# Fitting a nanobody to MobA

The target is molybdopterin-guanine dinucleotide biosynthesis protein A (MobA) from Aliiglaciecola. Its site includes the N-terminal strand, a largely hydrophobic helix and nearby loops.

Target sequence: MTVETLPLVSTLGVILAGGRSSRMGVDKSTLQLSGASFLEQAIKRFSELGISNYVISSNRIDGALTDRLPQIGPLGALDALMHRADRLVGVDSIVVVPIDMPLFPADGIKQLCEYGNEKQTSCYYQNHPMPFFIWLDACFAQILTKQIDAGILSVRALLEKLSAKELKYVNDQQRQNSFFNVNTPEQMQQIQSWLQN

Starting nanobody: QVQLVESGGGLVQPGGSLRLSCAASGFISSIRSTGWYRQAPGKQRELVARFVLAPLIYYADSVKGRFTISGDNAKNTVYLQMNSLKPEDTAVYYCNAEIVSRGGGRQRLSYWGQGTQVTVSS

Structure prediction before any mutation:
Amino acid sequence: MTVETLPLVSTLGVILAGGRSSRMGVDKSTLQLSGASFLEQAIKRFSELGISNYVISSNRIDGALTDRLPQIGPLGALDALMHRADRLVGVDSIVVVPIDMPLFPADGIKQLCEYGNEKQTSCYYQNHPMPFFIWLDACFAQILTKQIDAGILSVRALLEKLSAKELKYVNDQQRQNSFFNVNTPEQMQQIQSWLQN
Amino acid sequence: QVQLVESGGGLVQPGGSLRLSCAASGFISSIRSTGWYRQAPGKQRELVARFVLAPLIYYADSVKGRFTISGDNAKNTVYLQMNSLKPEDTAVYYCNAEIVSRGGGRQRLSYWGQGTQVTVSS
Repeated sequence: MTVETLPLVSTLGVILAGGRSSRMGVDKSTLQLSGASFLEQAIKRFSELGISNYVISSNRIDGALTDRLPQIGPLGALDALMHRADRLVGVDSIVVVPIDMPLFPADGIKQLCEYGNEKQTSCYYQNHPMPFFIWLDACFAQILTKQIDAGILSVRALLEKLSAKELKYVNDQQRQNSFFNVNTPEQMQQIQSWLQN
Repeated sequence: QVQLVESGGGLVQPGGSLRLSCAASGFISSIRSTGWYRQAPGKQRELVARFVLAPLIYYADSVKGRFTISGDNAKNTVYLQMNSLKPEDTAVYYCNAEIVSRGGGRQRLSYWGQGTQVTVSS
């Protein structure tokens, strides 16, 4: 009988890179900002945090985690992951980030992971269901399955059912636009304008 | 605070079957996952089958379709049913249980049994 102390709890990153922006008519993962694609920037934020274990969720990118079920939105990534036991061995939690928030800082992802792993609970920032953190347990698996079976596809509904904890996001001048989504050409121009200053 | 005792190993001919058992005792309510590993002579310990997150189960490619992990909560016991055994399945088989420590939620603890020998030979 032996006991080993393993490293700190393990968090798997999930990058939501799927979906075509109907309002922009392009694959969001390829949009460029400051010389890097939205996808490349999402990967870079994980690298800055030392999160080397991650999956890219997309039905169009070769090698990415693909949905098993059609048209179930972001919950499709979670459903697909819950059918990849090989990716979940040794994983205690996941952090889910969308690529359409290119200004969301790595420190914001870090705060979710630190709180969620410490308290062993799912969490997200108040009023912002993306990005979010899930503590993996049987309760999560059961709730996800029931919600998909019932056709309830919103991330907010999932977080509410999980009784996920709301964290306060402290904005300062450097983090003022962290949650800004890019879904239209005007929004893309808005971000480019902010970065010139 | 968790004790694991394996049993059910032995000598069997190729194509035969064995059922391994792992009885857990102690502070078992904190166990997040359990599984079976094996270590052949001169090789590193490898994961064979594991309850990852109920009901999600992992099997190594080399054993899929031949091995089945199962559990009996009433007996606090995890089983590995091994069918169609091959000489390359010869190894010491270890039961493993993992918990995440309560104080702070940042450490994993891994508990191992002493192992049970499985030998597949003609």

All structures and binding effects here are computed, not measured. Numbering runs sequentially along each chain, without an antibody scheme. Each candidate is compared with the working design, the best so far.

## CDR2 and CDR3

Problem: Leu56His/Gly104Pro/Arg108Asn replaces a leucine against target Met82 and Ala85, a glycine near target Glu118, and an arginine salt-bridged to target Asp92. Is this favourable?

Solution: No, it is predicted to be strongly unfavourable. No reliable pose emerges to show which substitution is responsible.

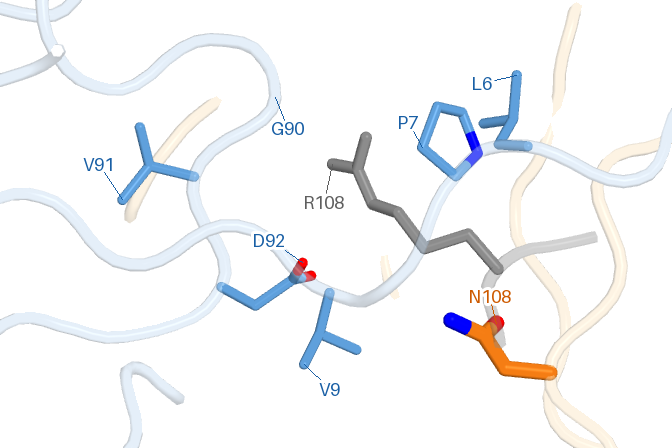
Arg108Asn overlaid on the earlier pose, with the old side chain gray, the new orange, and target residues including Leu6, Gly90 and Asp92 blue. Only one of the repeated predictions is pictured each time, with dashes for its possible hydrogen bonds; a bond that most other predictions lack is treated as absent in the text.

Problem: Leu53Pro/Tyr111Phe changes a leucine touching target Met82, Leu136 and Asp137, and a tyrosine on target Val3. Is binding impaired?

Solution: Not at all; predicted binding is enhanced, and both substitutions are kept. Phe111 retains the Val3 contact. Pro53 only grazes the target, but binder Ala54 now meets target Met82 and Leu136, and binder Pro55 meets target Ala138. Proline may shape CDR2 so that its neighbours fit better.

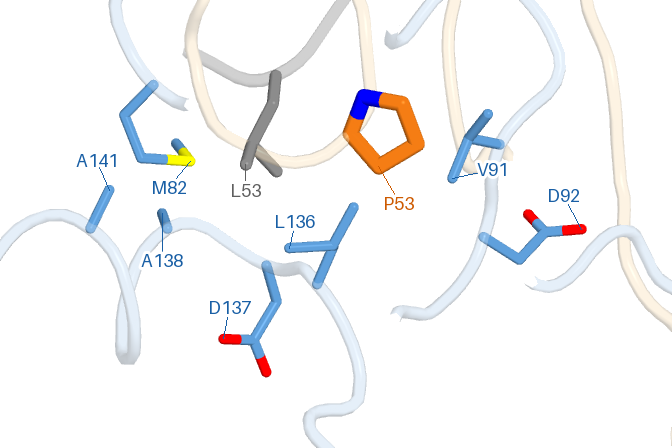
Leu53Pro beside target Met82, Leu136, Asp137 and Ala138.

Problem: Tyr58Leu/Arg108Gln replaces a ring lying across target Ala85, Asp86 and Val89, and the arginine paired with target Asp92. Does this disrupt association?

Solution: Yes, modelled association is severely disrupted, leaving no dependable pose. Losing either the ring or the charge could be the cause.

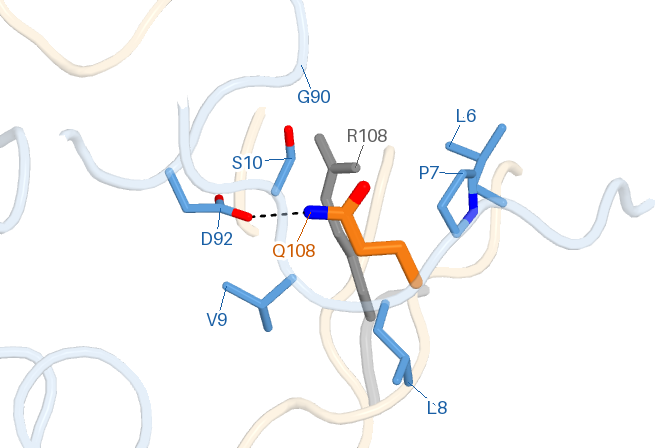
Arg108Gln near target Leu6, Gly90 and Asp92.

Problem: Tyr58Ser/Arg106Trp changes the same ring and an arginine salt-bridged to target Glu118. Does this favour binding?

Solution: No, the prediction is much worse. Trp106 hydrogen-bonds to target Glu118, but Ser58 reaches only target Ala85, and binder Leu47 loses target Val89. Poorer coverage of the helix plausibly contributes.

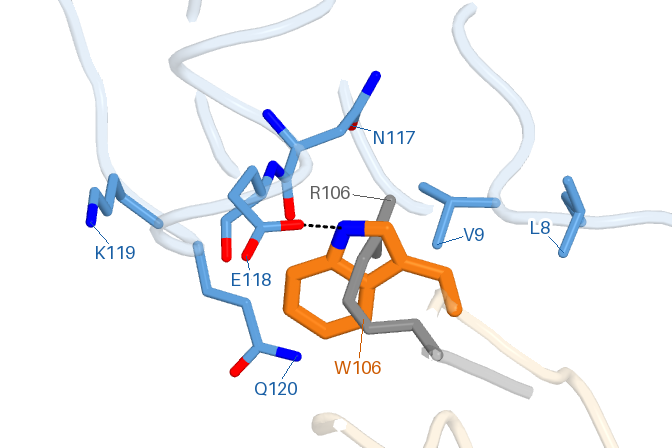
Arg106Trp beside target Asn117, Glu118 and Gln120.

## Along the target's N-terminal strand

Problem: Tyr58Trp/Leu109His/Ser110Asn alters that tyrosine, a leucine on target Val3 and Thr5, and a serine whose backbone pairs with target Glu4. Is binding impaired?

Solution: Yes, predicted binding is greatly impaired. The pose is too uncertain for contacts to explain why.

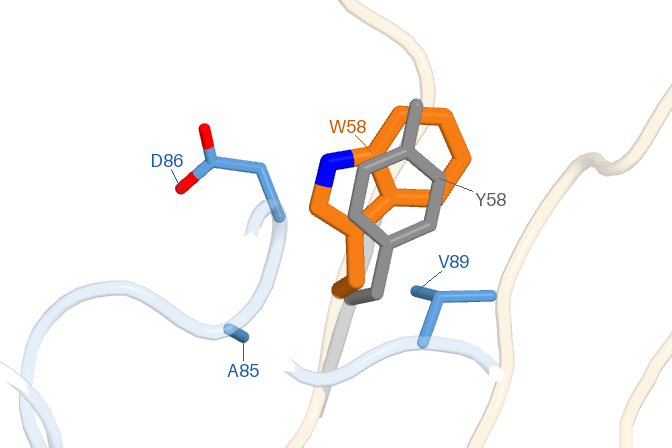
Tyr58Trp overlaid on the earlier pose, beside target Ala85, Asp86 and Val89.

Problem: Leu56Ile/Ser110Tyr changes the leucine against target Met82 and Ala85, and the serine paired with target Glu4. Is association disrupted?

Solution: Yes, computed association weakens. Both positions keep those contacts, and Tyr110 adds target Leu6. However, binder Ala54 and Pro55 lose packing, and binder Glu98 approaches target Asp92, where like charges may repel.

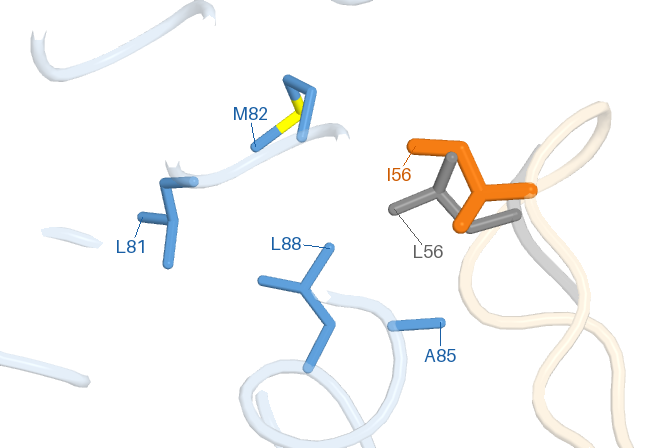
Leu56Ile beside target Met82 and Ala85.

Problem: Arg106Asn removes a side chain that touches target Val9 and Asn117 and salt-bridges to Glu118. Is this favourable?

Solution: It is predicted to be about neutral, so the working design stays. Asn106 touches target Leu8 and pairs backbones with target Val9, which may offset the lost bridge.

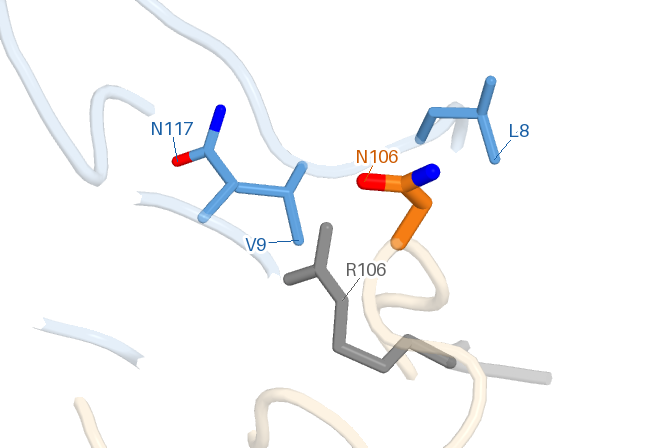
Arg106Asn near target Leu8, Val9 and Asn117, with the old binder overlaid on the new pose.

Problem: Arg108Ala trims an arginine that pairs backbones with target Leu6, lies against Leu6 and Gly90, and salt-bridges to Asp92. Does binding suffer?

Solution: Yes, predicted binding falls sharply. Ala108 merely brushes the strand, and some CDR2 packing disappears too. This lone substitution shows the arginine matters, probably because its long stem packs while its charged tip reaches the aspartate.

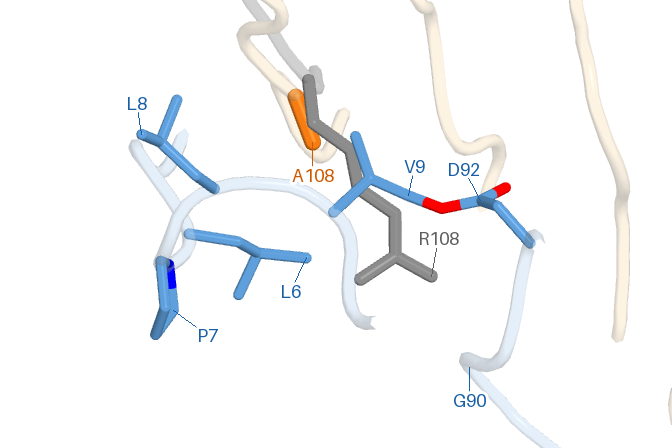
Arg108Ala near target Leu6, Gly90 and Asp92.

Problem: Leu56Phe/Glu98Asp/Arg108Ala combines that truncation with changes to the leucine on target Met82 and Ala85 and a glutamate grazing target Leu6. Does this disrupt association?

Solution: Yes, modelled association is badly disrupted, with no trustworthy pose. Arg108Ala alone could account for this, so the other substitutions cannot be judged.

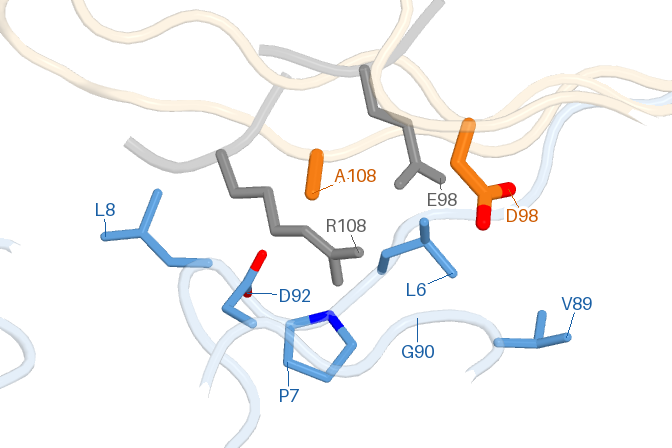
Arg108Ala and Glu98Asp near target Leu6, Gly90 and Asp92.

## The helix and its surroundings

Problem: Val52Leu lengthens a side chain resting on target Leu88 and Val89. Is the change favourable?

Solution: Yes, it is predicted to be favourable and joins the working design. Leu52 also reaches target Ala85, although binder Leu56 loses that contact, and binder Ser101 gains a backbone hydrogen bond to target Gln120. The extra carbon likely fills this hydrophobic patch better.

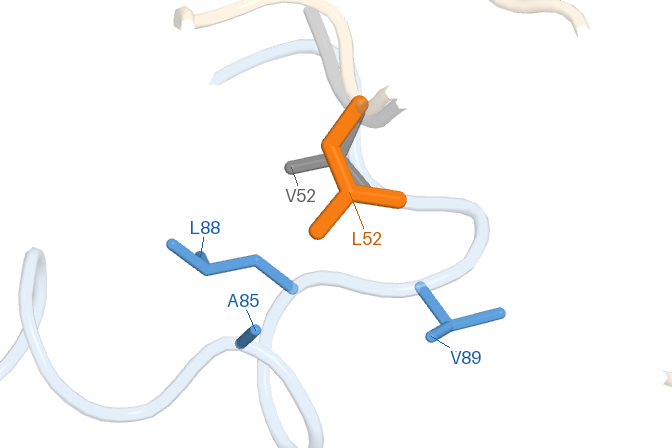
Val52Leu against target Ala85, Leu88 and Val89.

Problem: Arg32Gln/Leu52Val/Pro53Leu reverts the helix-facing leucine and lightly touching proline, and replaces a CDR1 arginine that salt-bridges to target Asp92 and rests on Trp135. Is binding impaired?

Solution: Yes, computed binding is impaired. Gln32 finds no stable partner and Val52 loses target Ala85, while Leu53 recovers its original contacts. The missing bridge may matter, but the reversions confound its effect.

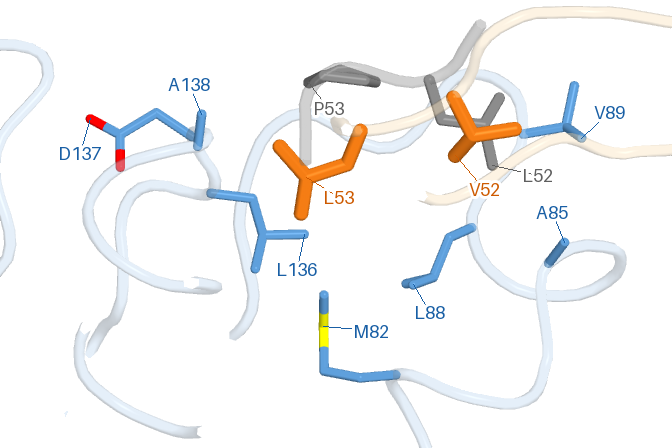
Pro53Leu and Leu52Val near target Met82, Ala85, Val89 and Leu136.

Problem: Pro55Val/Ser110Trp replaces a proline on target Ala138 and Ala141, and the serine against target Glu4 and Leu6. Is association disrupted?

Solution: Yes, heavily, in the prediction. Val55 makes little contact, while Trp110 reaches target Val89 and Gly90 but loses its backbone pairing. The pose shifts, and binder Arg32 loses hydrogen bonds and packing. The bulky indole may force the nanobody out of position.

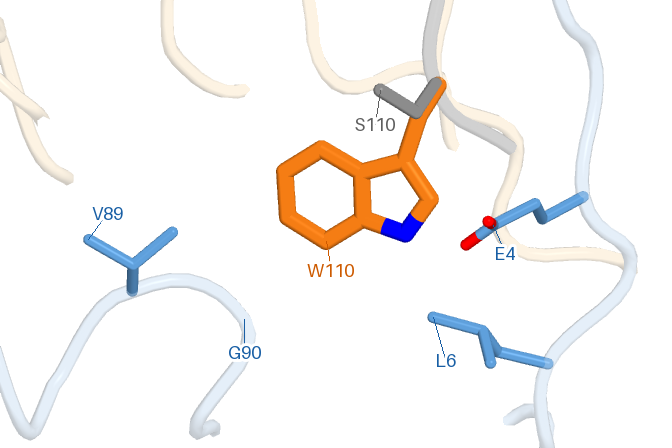
Ser110Trp near target Glu4, Leu6, Val89 and Gly90, with the old binder overlaid on the new pose.

Problem: Tyr58Asn/Ser101Arg/Phe111Thr changes the helix-covering ring, the serine bonded to target Gln120, and the ring on target Val3. Does this favour binding?

Solution: No, it is predicted to be highly unfavourable. Asn58 loses target Asp86, Arg101 and Thr111 hardly engage, and binder Leu47 leaves target Val89. Reduced aromatic packing is a plausible cause, though no substitution is isolated.

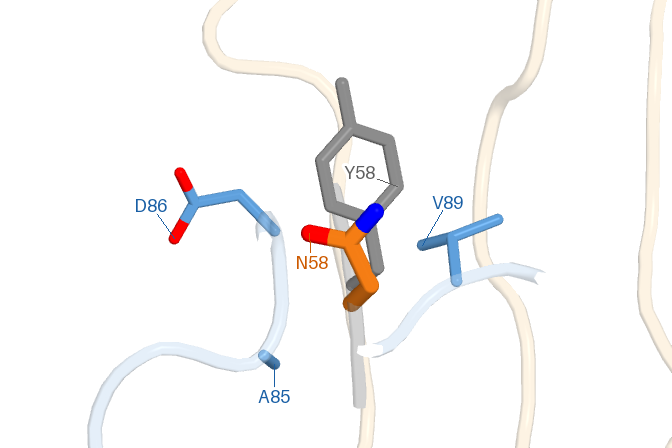
Tyr58Asn beside target Ala85, Asp86 and Val89.

## The loop tips

Problem: Arg102Pro/Arg106Pro replaces arginines that respectively touch target Gln120 and salt-bridge to target Glu118. Is binding impaired?

Solution: No, predicted binding is roughly preserved, and the working design stays. Pro102 makes little contact, but Pro106 lies against target Val9, Asn117 and Glu118, and binder Val100 and Gly105 gain contacts. These may compensate for the lost bridge.

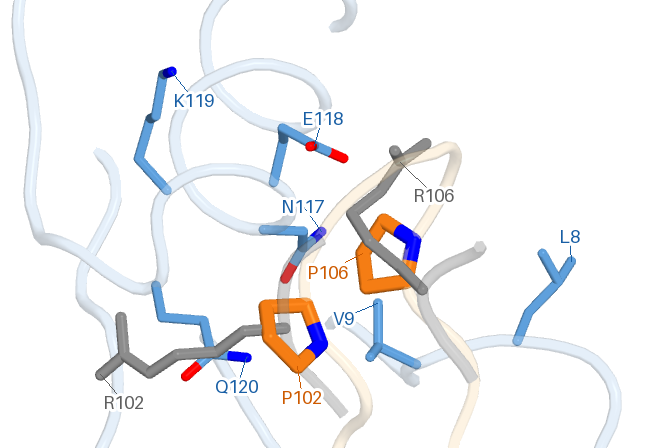
Arg106Pro and Arg102Pro near target Val9, Asn117, Glu118 and Gln120.

Problem: Pro55Gly/Arg106Pro/Gln107Arg changes the proline on target Ala138 and Ala141, the arginine bridging to target Glu118, and a glutamine skimming target Thr5 and Leu8. Does this disrupt association?

Solution: No, modelled association is promoted, and all three are kept. Pro106 forms a backbone hydrogen bond with target Val9, and Arg107 lies along target Pro7 and Leu8. Gly55 touches little, but binder Pro53 and Ala54 gain backbone bonds to target Ala138 and Ala141, respectively. Glycine's flexibility may allow this, though the credit cannot be divided.

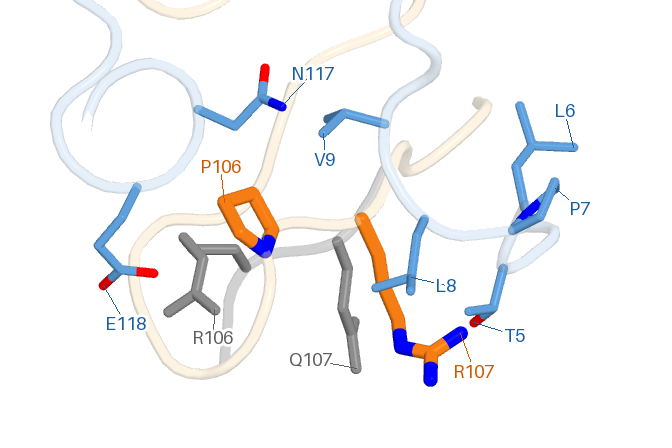
Arg106Pro and Gln107Arg beside target Pro7, Leu8, Val9 and Glu118.

## What this target wants

The best design carries Val52Leu/Leu53Pro/Pro55Gly/Arg106Pro/Gln107Arg/Tyr111Phe. It is predicted to bind far better than the start, with a confidently modelled interface.

Final sequence: QVQLVESGGGLVQPGGSLRLSCAASGFISSIRSTGWYRQAPGKQRELVARFLPAGLIYYADSVKGRFTISGDNAKNTVYLQMNSLKPEDTAVYYCNAEIVSRGGGPRRLSFWGQGTQVTVSS

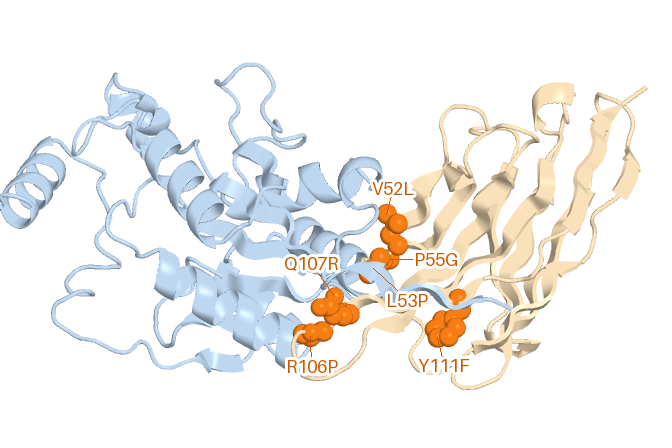
The final complex, with the target pale blue, the binder pale orange and the changed side chains as orange spheres.

The predictions favour a binder that pairs its backbone with the target's N-terminal strand through positions 106, 108, 110 and 112. Binder Arg108 is the clearest side-chain requirement, supplying both packing and a charge for target Asp92. Binder Arg32 shares that partner, though its evidence is less direct. The salt bridge from position 106 appears dispensable.

Against the target's helix, they favour leucine at binder position 52, alongside Leu56 and Tyr58. Every candidate replacing Tyr58 fares far worse, though always with other substitutions present. Binder Pro53 and Gly55 appear to help CDR2's backbone reach the target, while Arg107 and Phe111 cover the strand.

They argue against shortening Arg108 and, more tentatively, against removing Arg32, replacing Tyr58 or putting a bulky aromatic in place of the small Ser110.